Designing a minibinder against an AcrR family transcriptional regulator

The starting design is a 63-residue helical minibinder that sits against a largely helical patch of its target, an AcrR family transcriptional regulator.

Target sequence: MADAPQATTVRGPRKDQARNRRRLLDAAREAFKDQGPDAGIDGIARRAGVGATTFYRHFPTKDDLVDVLLDELSEGSREAAEHAAGITDGWTAFRTVFTRGCVPHEEDLALFDILCRTSARAAERGRRVTVELIGPVVERARSEGMLRGDATVEDIAAFMRMADSAASAGQRRRAHDVLLAGLRSRGGAADA

Starting binder sequence: MSDLEEILDRFRGRWPNLDFLVAAYRDSPDDPDRRRAVLNLIVYYARENGGITDEETEVLLNA

The binder's third helix supplies most of the interface. Its Leu41 nestles among target Met162, Ala175, Val178 and Leu179. On one side, binder Tyr44 and Tyr45 meet target Met162, with Tyr44 also reaching target Ser165. On the other, binder Asp33 and Ala37 lie against target Arg174, and binder Arg34 and Val38 against target Val178. Binder Phe20, in the second helix, covers target Phe159, Leu179 and Gly182, while binder Leu18, in the preceding loop, also touches Phe159.

All structures and effects described here come from computation, and none has been measured in an experiment. Each mutant is made from, and compared with, the best binder so far, called the template.

1. If the template acquires Tyr45 to Ile, which way would binding move? Prediction: sharply downward, most likely. The tyrosine ring in the third helix rests on target Met162, and with isoleucine the binder has no reliable placement on the target. A shorter, branched side chain may be a poor stand-in for a flat ring against methionine.

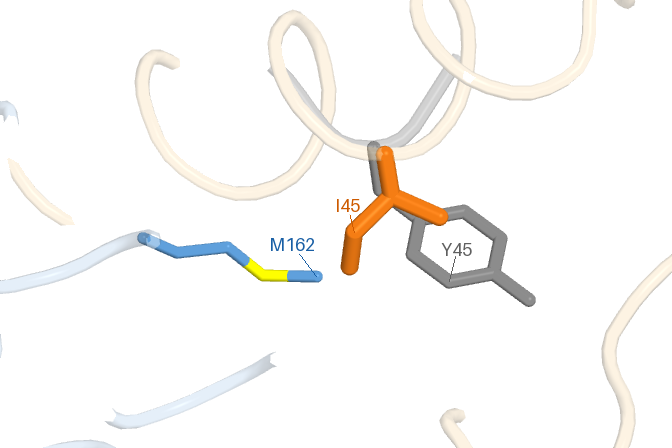
Binder Tyr45 to Ile beside target Met162, with the old side chain in gray, the new one in orange and the target residue in blue. Throughout, dashed lines are the polar contacts of just the one model drawn; the discussion ignores those that don't recur across predictions.

2. Is Leu41 to Trp worth making in the binder? Prediction: probably not, as binding is expected to fall steeply. Leucine fits among target Met162, Ala175, Val178 and Leu179, whereas the mutant yields no dependable bound structure. Tryptophan is plausibly too bulky for this central hydrophobic site.

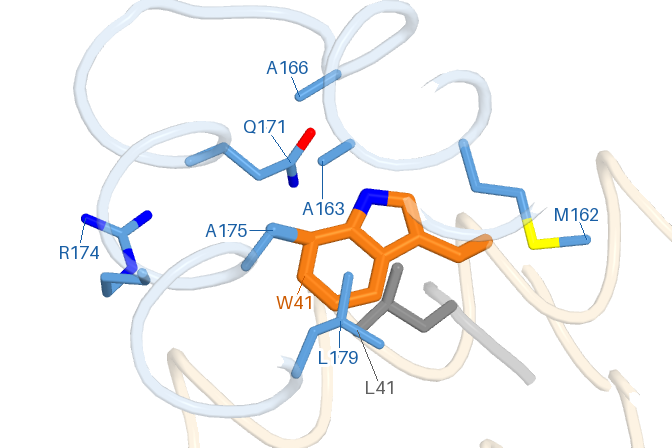
Binder Leu41 to Trp, with target residues including Met162, Ala175 and Leu179.

3. Can I order Asn17 to Trp without worrying about losing binding? Prediction: yes, binding should improve. In the binder loop, asparagine only grazes target Arg148 and Asp155. Tryptophan lies against both, reaches target Asp150, Ala151, Phe159 and Leu183, and forms a hydrogen bond with Asp155. A broad ring with a hydrogen-bond donor seems to suit this partly polar, partly greasy patch, even though binder Leu18 loses its contact with target Phe159. This mutant becomes the template.

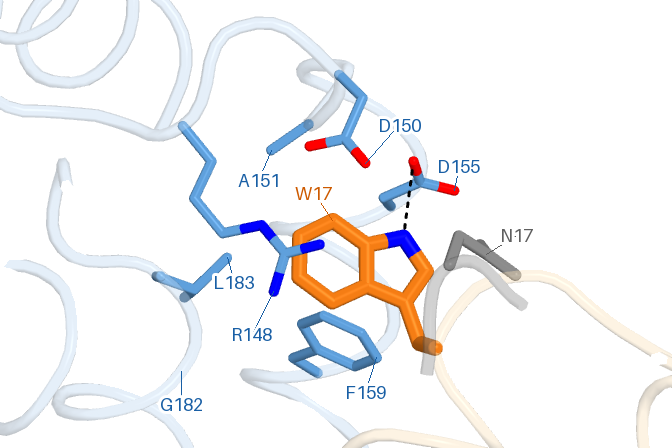
Binder Asn17 to Trp, with target residues including Arg148, Asp155, Phe159 and Leu183.

4. Suppose the template takes on Ala23 to Asp: where does binding go? Prediction: upward, most likely. Neither residue at this second-helix position keeps in contact with the target, so the contacts do not explain the gain. Asp23 joins Trp17 in the template.

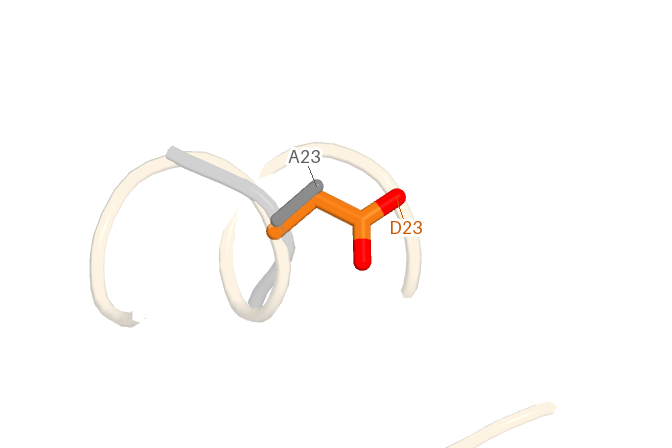
Binder Ala23 to Asp, with no target residue near enough to be drawn.

5. Are Arg10 to Ala and Arg34 to Asp worth making together? Prediction: probably not, since a large loss of binding is expected. Position 10, in the first helix, has no lasting target contact either way. In the third helix, Arg34 lies on target Val178, while aspartate turns to target Arg174 and forms a salt bridge. Binder Asp33 and Ala37 also lose backbone hydrogen bonds to target Gln171. A new salt bridge is evidently no guarantee of improvement, though the effects of the two substitutions cannot be separated.

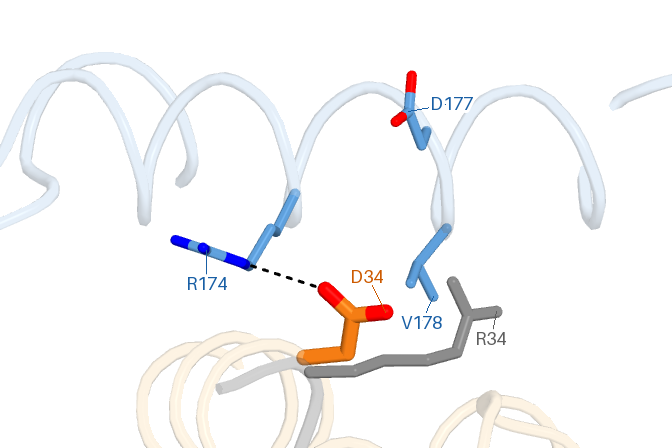
Binder Arg34 to Asp, with target Arg174, Asp177 and Val178.

6. Can I make Trp15 to Tyr without giving up binding? Prediction: yes, binding should hold about steady. Neither ring engages the target consistently from this loop position, which may be why the exchange matters little. The template keeps Trp15.

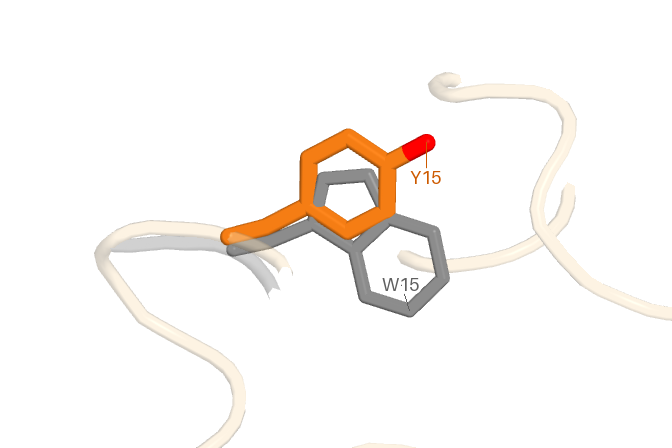
Binder Trp15 to Tyr, with no target residue within drawing range.

7. If the template acquires Tyr45 to Phe, which direction would binding take? Prediction: downward, most likely. In the current template, Tyr45 presses on target Phe159 and Met162, but phenylalanine only brushes Met162. The two side chains differ by a hydroxyl, which may help hold the ring in place. Tyr45 stays.

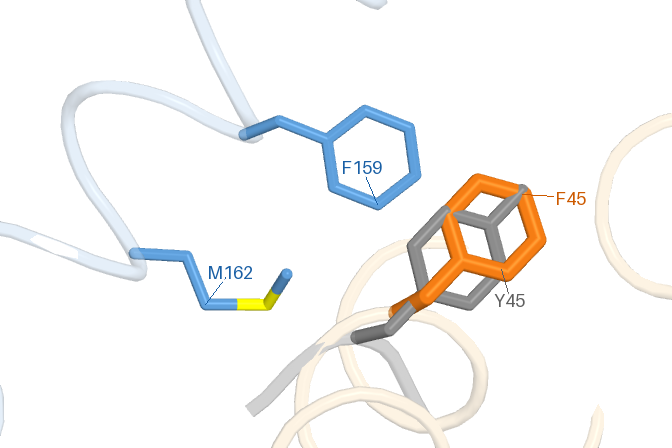
Binder Tyr45 to Phe, with target Phe159 and Met162.

8. Would Arg34 to Leu be worth it? Prediction: probably not, with binding expected to drop a long way. Leucine preserves the contact with target Val178, yet neighboring binder Asp33 loses its backbone hydrogen bond to target Gln171 and no longer rests against target Arg174. Arginine appears to offer more than hydrophobic contact, perhaps by helping to position this end of the third helix.

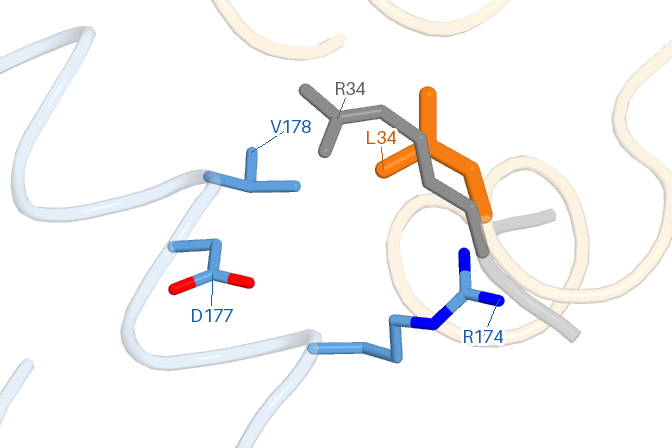
Binder Arg34 to Leu, with target Arg174, Asp177 and Val178.

9. Can I order Arg36 to Gln and count on keeping binding? Prediction: no, binding likely drops. From the third helix, arginine lies along target Gln171, which glutamine scarcely reaches. The shorter side chain may account for the loss, though the positive charge goes too.

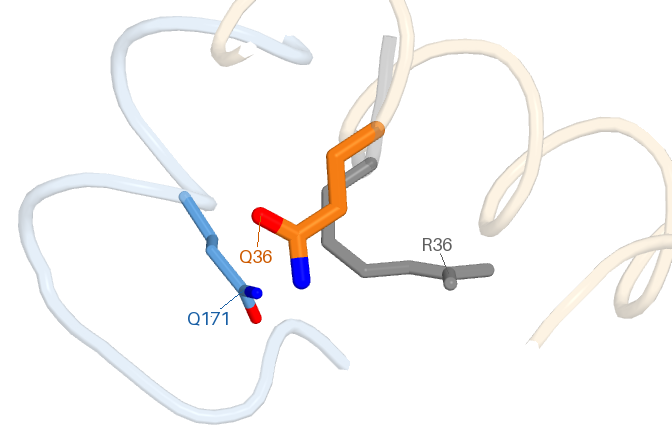
Binder Arg36 to Gln, with target Gln171.

10. Were the template to carry Arg34 to Gly, how would binding move? Prediction: far downward, most likely. Arginine's contact with target Val178 gives way to glancing touches on that residue and target Arg174, and binder Asp33 loses its salt bridge to Arg174. Glycine can also loosen a helix. As in the earlier mutants at position 34, the contacts of Asp33 suffer, which suggests a supporting role for the arginine.

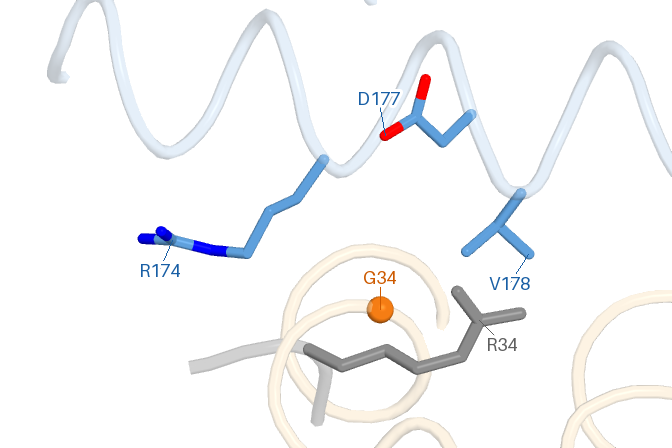
Binder Arg34 to Gly, with target Arg174, Asp177 and Val178.

11. Is Leu41 to Tyr worth a try? Prediction: probably not, because binding is expected to fall heavily. Leucine sits amid target Met162, Ala175, Val178 and Leu179, and with tyrosine no convincing bound arrangement emerges. Together with the tryptophan result, this suggests that the site has little room for a large, rigid ring.

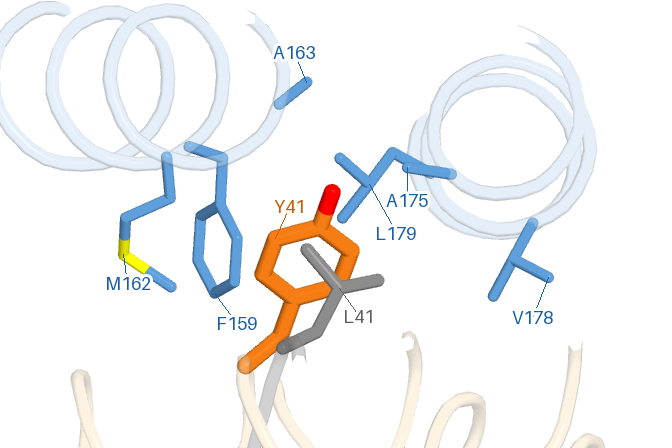
Binder Leu41 to Tyr, with target residues including Met162, Ala175, Val178 and Leu179.

12. Can I order Gly13 to Arg together with Val38 to Ala without losing binding? Prediction: yes, binding should improve. Position 13, in the first helix, makes no persistent target contact before or after. Shortening Val38 removes its contact with target Val178, which binder Ala24 now meets from the second helix. The backbone hydrogen bonds from binder Asp33 and Ala37 to target Gln171 disappear, so they seem dispensable. Alanine may let the second helix settle closer, and arginine may steady the first, but neither substitution is tested alone. Both enter the template.

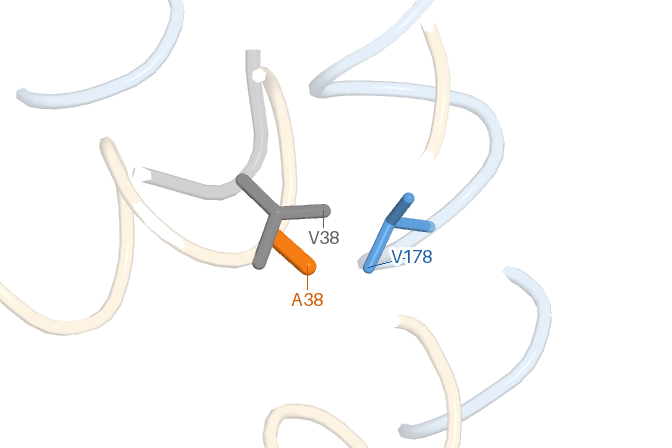
Binder Val38 to Ala, with target Val178.

13. If the template picks up Phe20 to Ile, which way does binding go? Prediction: steeply downward, most likely. Phenylalanine covers target Leu179 and Gly182. Isoleucine keeps Gly182 but trades Leu179 for target Arg148, Phe159 and Leu183, while binder Leu18 leaves target Phe159 and binder Ala24 leaves target Val178. A flat ring may fit the shallow surface over a glycine better than a branched side chain does, whatever new contacts the latter finds.

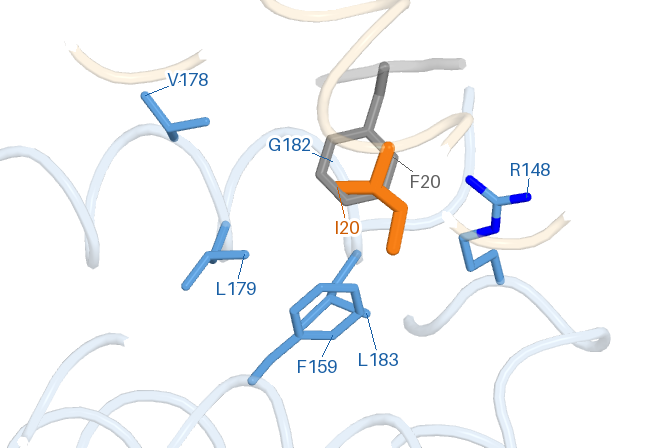
Binder Phe20 to Ile, with target residues including Arg148, Phe159, Leu179, Gly182 and Leu183.

14. Is there value in Ala24 to Ile? Prediction: probably not, as much weaker binding is expected. Both residues touch target Val178, but with isoleucine, binder Arg34 comes off Val178 and binder Asp33 loses its salt bridge to target Arg174. The added bulk may wedge the start of the third helix away from the target.

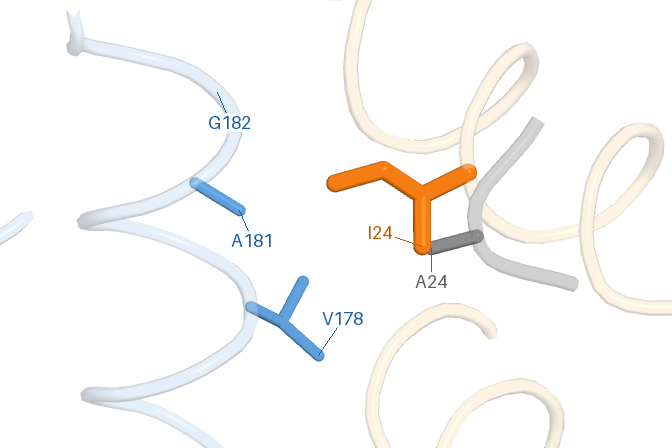
Binder Ala24 to Ile, with target Val178, Ala181 and Gly182.

15. Can I introduce Tyr44 to Val without a cost in binding? Prediction: yes, binding should stay about level. Valine retains tyrosine's contact with target Met162, although binder Ala24 slips off target Val178. This third-helix position does not seem to need a ring. With no gain predicted, the template keeps Tyr44.

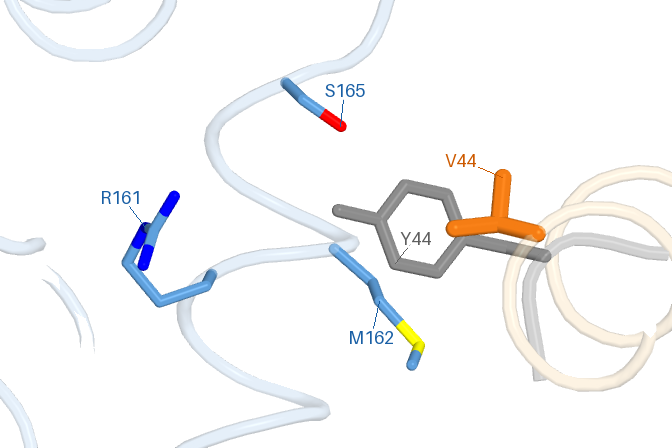
Binder Tyr44 to Val, with target Arg161, Met162 and Ser165.

16. Suppose the template acquires both Leu21 to Lys and Tyr45 to Phe: where would binding head? Prediction: far downward, most likely. Leu21, in the second helix, lies on target Phe159, and Tyr45 on target Phe159 and Met162. The mutant cannot be placed on the target with any certainty. Tyr45 to Phe is already unfavorable alone in an earlier template, and a charged lysine against this hydrophobic surface plausibly adds to the damage.

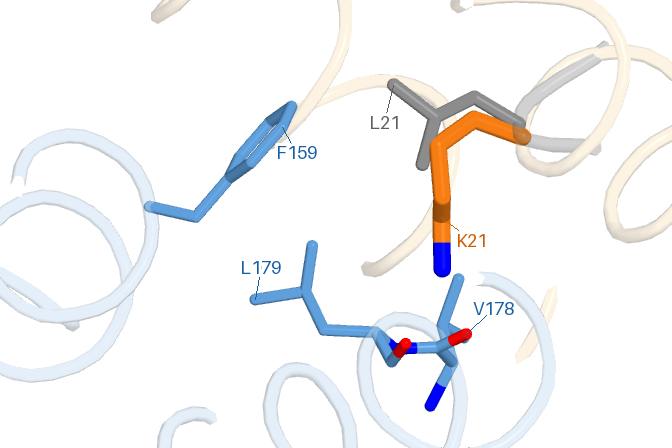
Binder Leu21 to Lys, laid onto the earlier design's pose, with target Phe159, Val178 and Leu179.

17. Is Phe20 to Ser worth making? Prediction: probably not, with a large fall in binding expected. Serine still meets target Gly182 but loses target Leu179, and binder Ala24 parts from target Val178. Binder Asp19 gains a salt bridge to target Arg148, which apparently cannot make up for the missing ring.

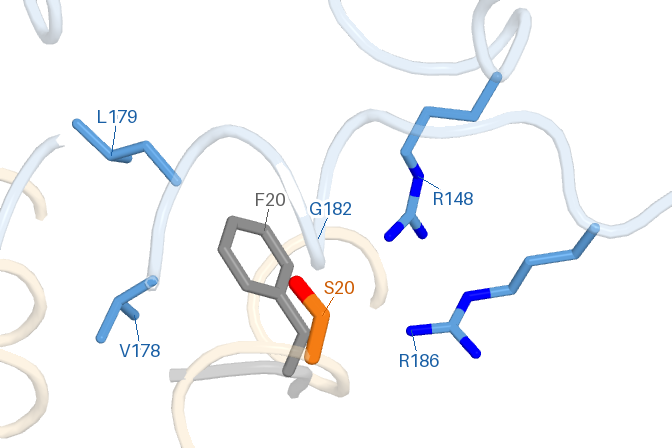
Binder Phe20 to Ser, with target residues including Arg148, Val178, Leu179 and Gly182.

18. Can I order Arg34 to Glu with Leu41 to Met and not worry about binding? Prediction: no, binding likely drops. Glutamate keeps the contact with target Val178 and adds target Arg174, while methionine keeps leucine's partners and adds target Phe159. Binder Trp17 gains contact with target Arg148, and binder Asp31 forms a salt bridge with Arg174, but binder Asp33 loses both its packing and its salt bridge there. That loss echoes the other mutants at position 34, though the decline cannot be assigned to either substitution. The template is unchanged.

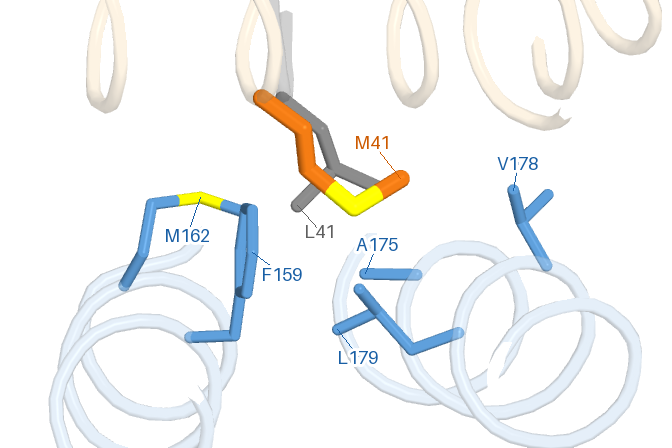
Binder Leu41 to Met, with target Phe159, Met162, Ala175, Val178 and Leu179.

The best design overall is mutant 12, which carries Gly13 to Arg, Asn17 to Trp, Ala23 to Asp and Val38 to Ala. It is predicted to bind far better than the starting design, and its interface is modelled with confidence.

Final binder sequence: MSDLEEILDRFRRRWPWLDFLVDAYRDSPDDPDRRRAALNLIVYYARENGGITDEETEVLLNA

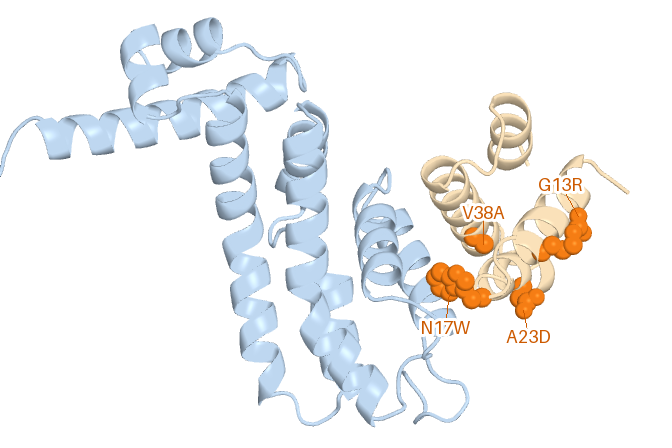
The whole final complex, with the target in pale blue, the binder in pale orange and the side chains that differ from the start as orange spheres.

For this target, the predictions favor a closely fitted hydrophobic center. Binder Leu41 sits among target Met162, Ala175, Val178 and Leu179, and binder Phe20 lays its ring over target Leu179 and Gly182. Binder Tyr45, hydroxyl included, suits target Phe159 and Met162, with binder Leu18 and Leu21 also on Phe159. In the binder loop they favor tryptophan at 17, which in the final design rests on target Ala151, Asp155 and Phe159 and makes a backbone hydrogen bond to target Arg148.

Around that center, the predictions favor arginine at binder positions 34 and 36, an intact salt bridge from binder Asp33 to target Arg174, and a small alanine at binder position 24 against target Val178. Binder Asp23 and the pairing of Arg13 with Ala38 are also favored, without steady target contacts of their own, while position 44 accepts valine and position 15 tyrosine. The changes to avoid in the binder, on these predictions, are large rings at 41, extra bulk at 24, replacement of Phe20, Arg34, Arg36 or Tyr45, and probably a charge at 21.